Redesigning an antibody Fv against a PAS domain from Emiliania huxleyi

The target is a PAS domain-containing protein from the marine alga Emiliania huxleyi, and the sequence used here may be one domain of it. PAS domains are compact folds, widely used in nature as sensors.

Target sequence: MASIVLDQGERIVAVNSAWTRLCGFSANEALGSSPKLLQGPKTDTREARAFAEACRLGSASTTLTNYRKDGSPFTHRIRSRRVLDASGRVYYLSEGREVHGGPAGR

The site combines helix, loop and strand. Helical residues N28, E29, K36 and L37 lie alongside loop residues F25, S33, S34, Q39, G40 and P41, while Y67, G71 and S72 come from strands and K69 and D70 from a loop. It therefore offers a few hydrophobic surfaces, chiefly F25, L37 and P41, among lysines and exposed backbone. The structures and the binding outcomes described here were all computed, and none was measured.

The binder is an antibody Fv, a heavy-chain and a light-chain variable domain, with each chain numbered sequentially from its first residue.

Starting design: VH: EVQLQQSGADLVKPGASVKLSCTASGFTVSSYFIHWVKQRPEQGLEWIGRIRTKEGDIKYDPKFQGKATITTDTSSNTAYLQLSSLTSEDTAVYYCASGVGVPRLGMRYWGQGTSVTVSS VL: DIQMTQSPASLSASVGETVTITCRASGNVDGFVAWYQQKQGKSPQLLVYSASKLADGVPSRFSGSGSGTQYSLKINSLQPEDFGSYYCQHVDWRTSTFGGGTKLEIK

Computed backbone of the complex, before any changes:
Amino acid sequence: MASIVLDQGERIVAVNSAWTRLCGFSANEALGSSPKLLQGPKTDTREARAFAEACRLGSASTTLTNYRKDGSPFTHRIRSRRVLDASGRVYYLSEGREVHGGPAGR
Amino acid sequence: EVQLQQSGADLVKPGASVKLSCTASGFTVSSYFIHWVKQRPEQGLEWIGRIRTKEGDIKYDPKFQGKATITTDTSSNTAYLQLSSLTSEDTAVYYCASGVGVPRLGMRYWGQGTSVTVSS
Amino acid sequence: DIQMTQSPASLSASVGETVTITCRASGNVDGFVAWYQQKQGKSPQLLVYSASKLADGVPSRFSGSGSGTQYSLKINSLQPEDFGSYYCQHVDWRTSTFGGGTKLEIK
């Protein structure tokens, strides 16, 4: 499962190898950046904003068009939840995958 | 190796048009954003616009709407900037640039620039 | 549209000094700021992307920082080859705007 961890400022502080394979960015390129680095012309930024707001309140899921490092678009299904460490610091744990397929049904 | 090779300098008359070229090697021009940037003598950089042909994505800074036209030719792997109705304000060096990736990573690769001089 | 206000417009400094150039965005740019160096008669070269990431081959005496609307480029221990012009840029697929530039001259 592709995963990242965000700090309270919503900057990437950890990625796993599944995420780097999915998105095409190395850990060095991703760390310290906003996950908005995946956004592009076909990303529904109103939905992305609503998703981020819901995550600040607990947890949420969304499906967005995002972009790999090579600029290719993909349908990105994301689930994220707010967590606290032992010191009470806020983090967001996000998991994602590419959705493949055509129209629903049939 | 990624390279952007621009056409040579142009001397043109007011009211004419000019079409500048930017040929890419090491990547496919239609698959990535290609940007054009203007720099007047002793002035700063002005973003003109960008194109990514694969997605039909063309965008201009409002100052260049109606002045600039950005196109690509996939068969020659070349991007073009056409400037119309030239005036002395169009005298500048014009750069093409690309990050070869999503636009948020900055413009890693630049052409050498093309000088355009508009004189009566 | 986001406007980038870069300061100072010009700066004189001696070799070995530390200098800081700033950019203020008219709205939040989420750290999507690049910095470029342009030497006389040459194309711009990318120094920093994503506010703080050094491009390949850039010496570690360069560093970028900032968040929200305020960003800076710091050059520690200025070297003779560092004199030239510097530009910040808000990097975005919608529009992309440069700061006005900073000319860094030897004192």

In this starting model, heavy-chain V102 and L105, both in CDR-H3, packed against F25, and the backbone of V102 hydrogen-bonded to the backbone of K69. Between them in sequence, R104 reached L37 and the backbone of K36. On the light chain, F32 covered S34, K36 and L37, D30 formed a salt bridge with K36, K53 held the backbone of N28 and L31, and W93 lay over Q39, G40, P41 and T45. Each design below was compared with the incumbent, the best-ranked design up to that point.

The first design combined heavy-chain L105I in CDR-H3 with light-chain F32L in CDR-L1. It ranked far worse than the starting design, which remained the incumbent. L105 had packed on F25, and F32 on S34, K36 and L37; neither new side chain could be placed with confidence. Losing the aromatic ring of F32 may have mattered, but the pair does not show which replacement did the harm.

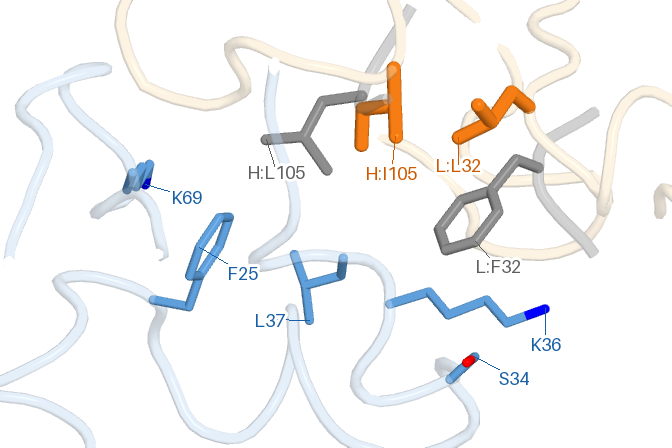
Heavy-chain L105I and light-chain F32L near target residues F25, S34, K36, L37 and K69, with the old side chains gray, the new ones orange and the target's residues blue. Here and below, any dashes link polar atoms that lie close in one sampled model; a bond that most other predictions lack is treated as absent in the text.

Next came two CDR-H3 replacements on the heavy chain, V102N and L105V. This design underperformed the incumbent in silico and was set aside. The contacts alone would not have foretold that: N102 still met F25, kept the backbone pairing with K69 and added a side-chain hydrogen bond to the backbone of L37, while V105 stayed on F25. One possible reason is that a polar asparagine and a smaller valine together offered F25 less hydrophobic surface.

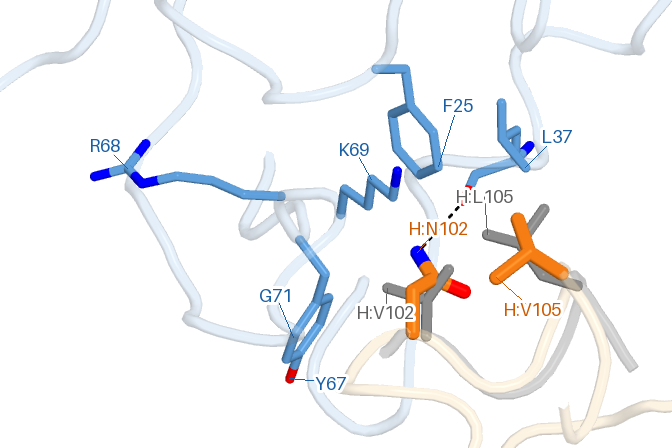
Heavy-chain V102N and L105V, with target residues F25, L37, Y67, R68, K69 and G71.

Two tyrosines were then introduced on the light chain, G31Y in CDR-L1 and K53Y in CDR-L2. The design was expected to be a much weaker binder, so the incumbent stayed. G31 had only grazed R11, but K53 had bonded to the backbone of N28 and L31 and rested on E29. Neither tyrosine settled into a reliable position. Removing a positive charge from beside the acidic E29 probably did not help, though the effect of G31Y cannot be separated out.

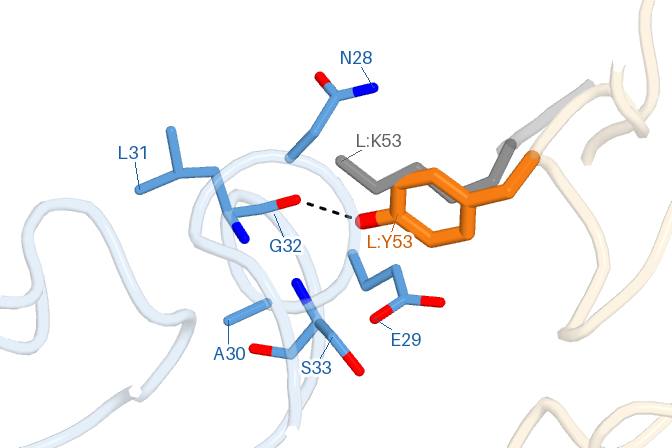
Light-chain K53Y, with target residues N28, E29, A30, L31, G32 and S33.

Another design paired heavy-chain E55I in CDR-H2 with heavy-chain R104F in CDR-H3. Predicted affinity fell, and the incumbent was kept. E55 had hydrogen-bonded to Y67, whereas I55 made only slight contact with G71. F104 still packed on L37 but gave up the bond to the backbone of K36. Both replacements exchanged a polar group for a hydrophobic one, which is a likely cost here, although its division between the two sites is unknown.

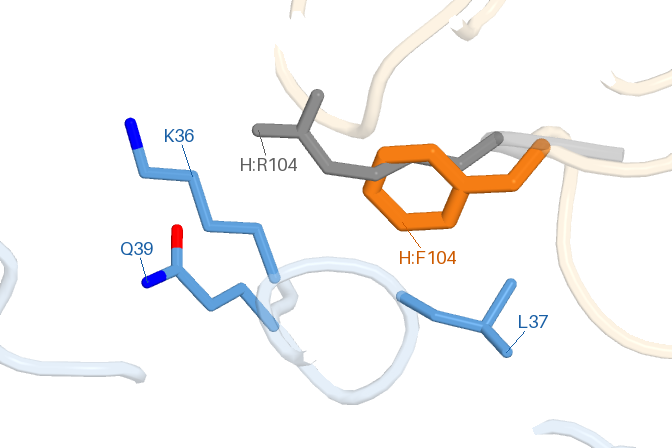
Heavy-chain R104F, with target residues K36, L37 and Q39.

Heavy-chain V102L in CDR-H3 was tried together with light-chain S50K in CDR-L2. The result ranked worse than the incumbent and was not carried forward. L102 moved its packing from F25 to L38 and Y67, and the backbone hydrogen bond with K69 disappeared. K50, by contrast, gained hydrogen bonds to S33 and the backbone of E29, where S50 had hardly touched S33. The larger leucine may have fitted poorly beside F25, outweighing the new bonds, but the two replacements were never separated.

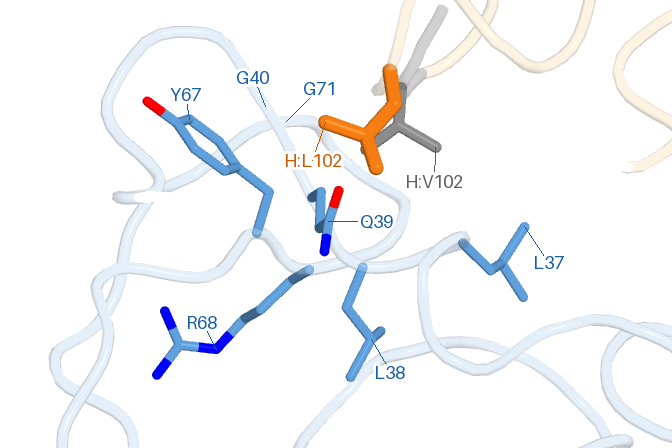
Heavy-chain V102L, with target residues L37, L38, Q39, G40, Y67, R68 and G71.

Heavy-chain R104H, in CDR-H3, was made alone. It outperformed the incumbent in silico and took its place. H104 kept the packing on L37 while losing the arginine's bond to the backbone of K36, and nearby V100 and L105 now packed on K69. Some contacts were lost too, including that of heavy-chain F33 with P41. Histidine is smaller than arginine and usually less charged, which may suit a position so close to K36.

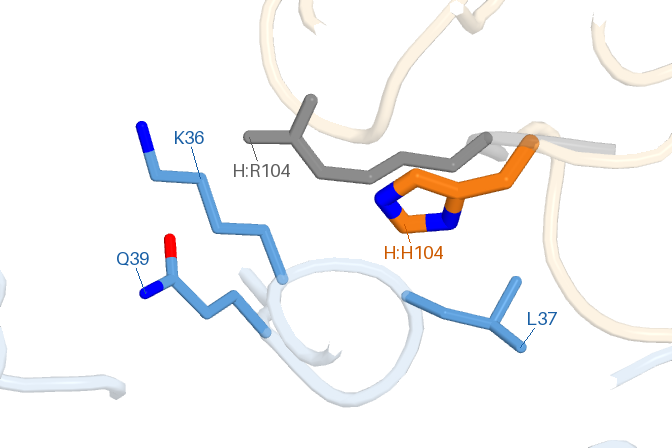
Heavy-chain R104H, with target residues K36, L37 and Q39.

With H104 in place, heavy-chain V100W in CDR-H3 was combined with light-chain S50Q in CDR-L2. Predicted affinity dropped, and the incumbent held. W100 packed on K69 just as V100 had, and Q50 gained a hydrogen bond to S33. Nothing in these contacts accounts for the decline, and the pair leaves its source open.

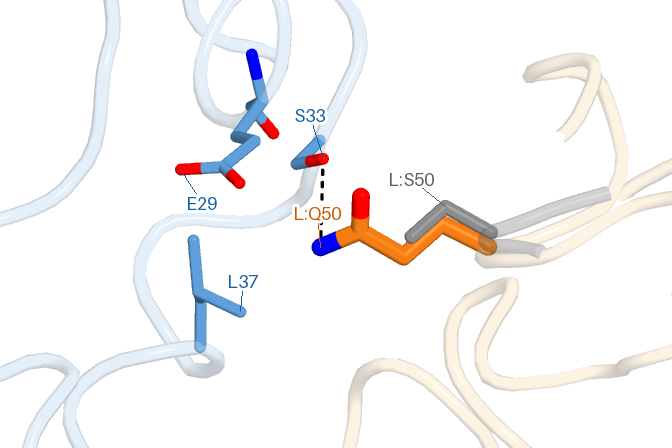
Light-chain S50Q, with target residues E29, S33 and L37.

Light-chain F32L returned, this time by itself. It was expected to be a far weaker binder than the incumbent, and it was dropped. L32 made no lasting contact with the target, where F32 had covered S34, K36 and L37. Its neighbor D30 also lost both its packing and its salt bridge with K36. Leucine lacks the broad aromatic face of phenylalanine, a plausible reason for the loss, and here no second replacement clouds the result.

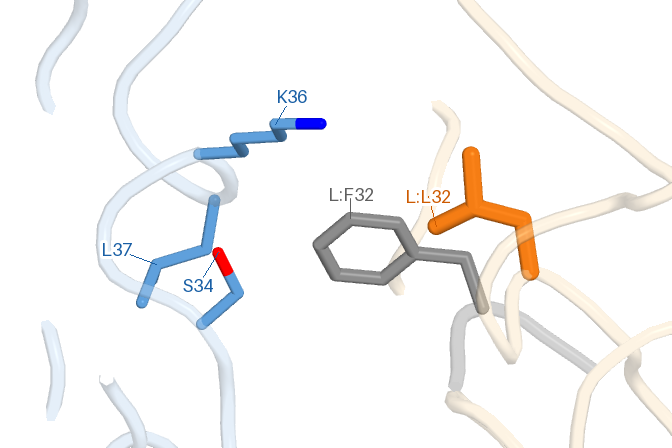
Light-chain F32L, with target residues S34, K36 and L37.

The following design joined heavy-chain R52Y in CDR-H2 to light-chain T95P in CDR-L3. It ranked better than the incumbent and replaced it. R52 had hydrogen-bonded to the backbone of D70 and G71; Y52 kept only the packing on G71. Position 95 had no steady contact with the target either before or after. The contacts do not explain the gain, and it cannot be assigned to either replacement.

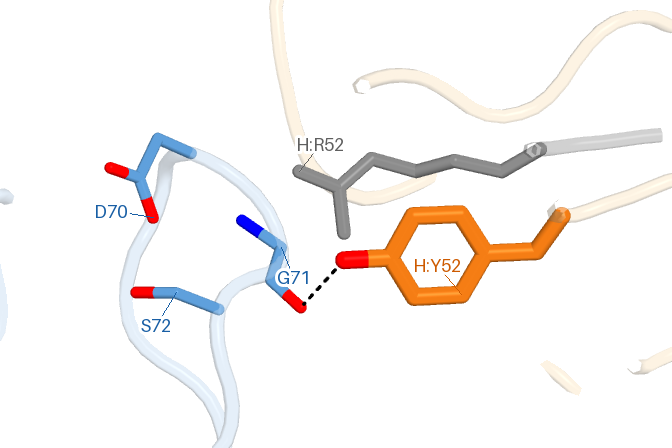
Heavy-chain R52Y, with target residues D70, G71 and S72.

Two arginines followed on the heavy chain, Y32R in CDR-H1 and K54R in CDR-H2. The design was predicted to bind more strongly and became the new incumbent. R54 packed on S72 and hydrogen-bonded to the backbone of G71, where K54 had scarcely met S72. Position 32 lacked a steady contact in both versions, and E55 lost its packing on P73. Arginine has more hydrogen-bonding groups than lysine, so K54R is the likelier contributor, though this remains unproven.

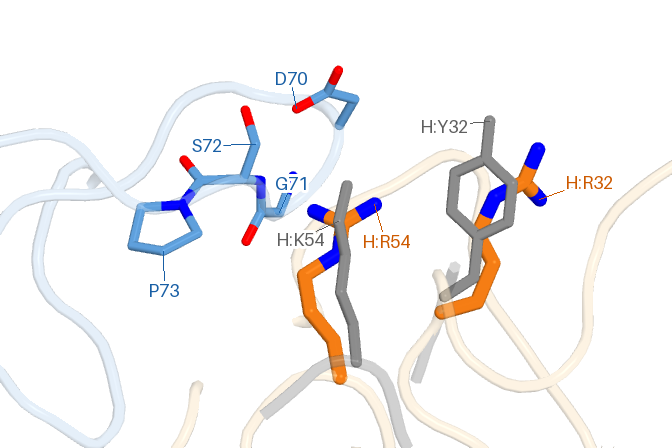
Heavy-chain K54R and Y32R, with target residues D70, G71, S72 and P73.

Heavy-chain F33Y in CDR-H1 and D57K in CDR-H2 were then tested together. This design underperformed in silico, leaving the incumbent in place. Both positions face P41. Y33 kept only a slight touch where F33 had packed, while K57 packed much as D57 had. The added hydroxyl may be less at home against a hydrophobic proline, but a share of the loss could equally belong to the reversed charge at position 57.

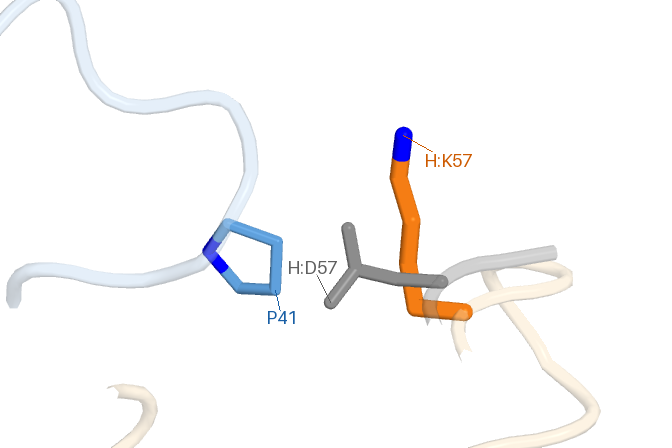
Heavy-chain D57K, with target residue P41.

Heavy-chain L105F in CDR-H3 was a single replacement. It ranked worse than the incumbent, which was retained. F105 held on to F25 and added E29 and L37, but it lost the packing on K69. Elsewhere, heavy-chain Y52 came away from G71, light-chain F32 from S34 and light-chain K53 from N28. The bulkier ring probably disturbed its surroundings more than its new contacts repaid.

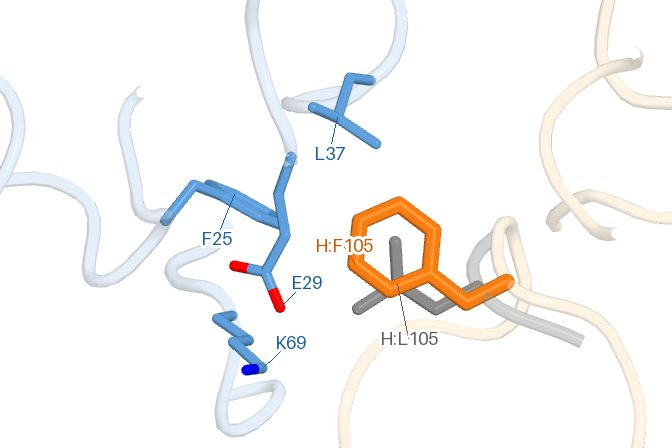
Heavy-chain L105F, with target residues F25, E29, L37 and K69.

Heavy-chain G101N and V102R changed two adjacent CDR-H3 residues. Predicted affinity fell sharply, and the design was rejected. N101 did little more than brush K69. R102 packed on F25, Y67 and K69 and bonded to the backbone of Q39, yet the backbone pairing with K69 was gone, as were H104's bonds to the backbone of K36 and Q39. Placing a positive charge beside K69 is a likely drawback, but the part played by G101N is unknown.

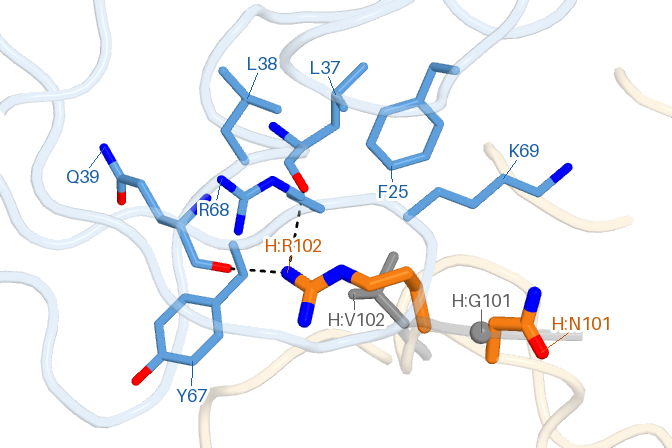
Heavy-chain V102R and G101N, with target residues F25, L37, L38, Q39, Y67, R68 and K69.

Heavy-chain H104W, again in CDR-H3, was made on its own. It ranked far worse, and the incumbent stayed. W104 packed on F25 as well as L37 but formed neither of the histidine's hydrogen bonds to the backbone of K36 and Q39. Heavy-chain F33 lost P41, and R54 exchanged its contacts with G71 and S72 for a salt bridge with D70. Tryptophan's greater bulk is the simplest explanation.

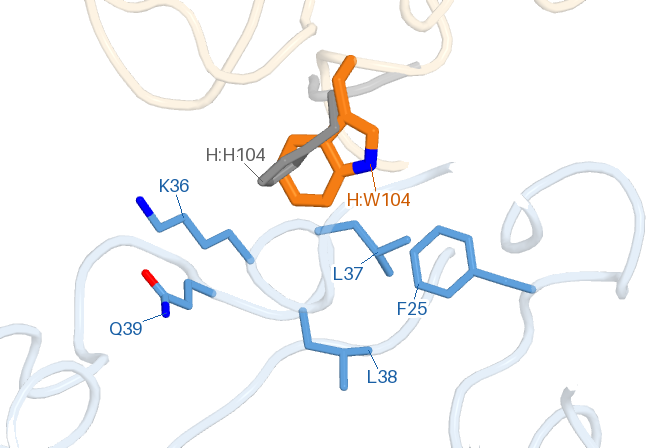
Heavy-chain H104W, with target residues F25, K36, L37, L38 and Q39.

Heavy-chain S30T, in CDR-H1, was a small replacement. Its predicted affinity was essentially level with the incumbent's, so it was not adopted. Neither S30 nor T30 had a steady contact with the target, which fits the absence of any clear effect.

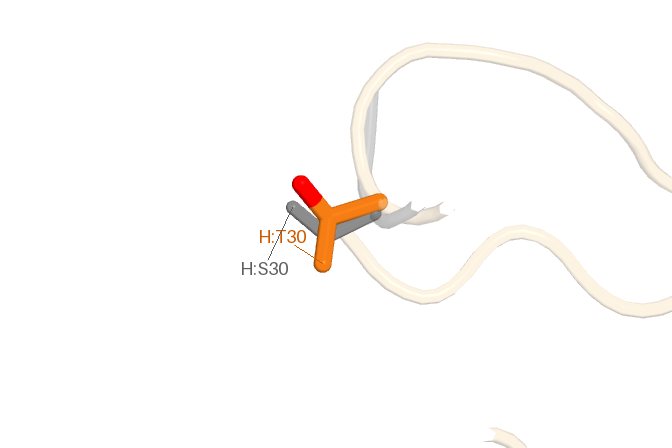
Heavy-chain S30T, with no target residue close enough to be drawn.

Heavy-chain L105Y placed a tyrosine in CDR-H3. It was expected to be a much weaker binder than the incumbent and was not kept. Y105 packed on F25, E29 and K69 and even gained a hydrogen bond to E29. Meanwhile H104 turned to F25 and lost its bonds to the backbone of K36 and Q39, and Y52 left G71. As with phenylalanine, the larger ring seems to have cost more around it than it gained.

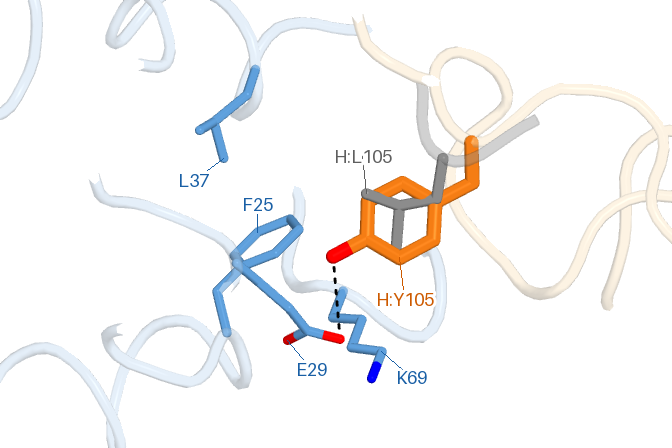
Heavy-chain L105Y, with target residues F25, E29, L37 and K69.

The best design overall was therefore the one carrying heavy-chain Y32R, R52Y, K54R and R104H with light-chain T95P. It ranked far better than the starting design, and its interface was modelled with confidence.

Final design: VH: EVQLQQSGADLVKPGASVKLSCTASGFTVSSRFIHWVKQRPEQGLEWIGRIYTREGDIKYDPKFQGKATITTDTSSNTAYLQLSSLTSEDTAVYYCASGVGVPHLGMRYWGQGTSVTVSS VL: DIQMTQSPASLSASVGETVTITCRASGNVDGFVAWYQQKQGKSPQLLVYSASKLADGVPSRFSGSGSGTQYSLKINSLQPEDFGSYYCQHVDWRPSTFGGGTKLEIK

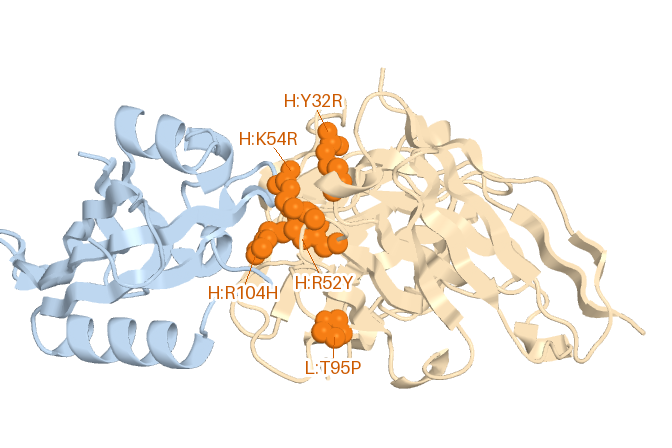
The whole final complex, with the target pale blue, the binder pale orange and the side chains that differ from the start shown as orange spheres.

What the predictions favor is a binder that fills the hydrophobic spots with side chains of the right size and secures the surrounding backbone with polar ones. In CDR-H3, leucine at heavy-chain 105 suited F25 and K69: phenylalanine and tyrosine each lowered the ranking alone, and the designs with valine or isoleucine also fell, though in company. Position 104 favored histidine, compact yet polar, over arginine and tryptophan; phenylalanine appeared only in a losing pair. Valine at 102, which met F25 and paired with K69 through its backbone, was never bettered, but asparagine, leucine and arginine were all tried alongside other replacements.

On the light chain, the clearest demand was for an aromatic phenylalanine at position 32, against S34, K36 and L37. Lysine at 53, near N28, E29 and L31, looks worth keeping, as does D30 for its salt bridge with K36, although D30 was never varied and K53 was changed only in a pair. W93, over Q39, G40 and P41, was likewise untested.

In CDR-H2, tyrosine at 52 and arginine at 54 are favored around G71 and S72, with the caution that each arrived with a partner. Glutamate at 55, near K42 and Y67, and phenylalanine at 33, against P41, also seem best left alone, on similarly shared evidence. The main things to avoid are oversized rings at 104 and 105, loss of the aromatic ring at light-chain 32 and, more tentatively, a positive charge at 102 beside K69. Extra contacts are no guarantee either: several designs gained hydrogen bonds and still ranked worse.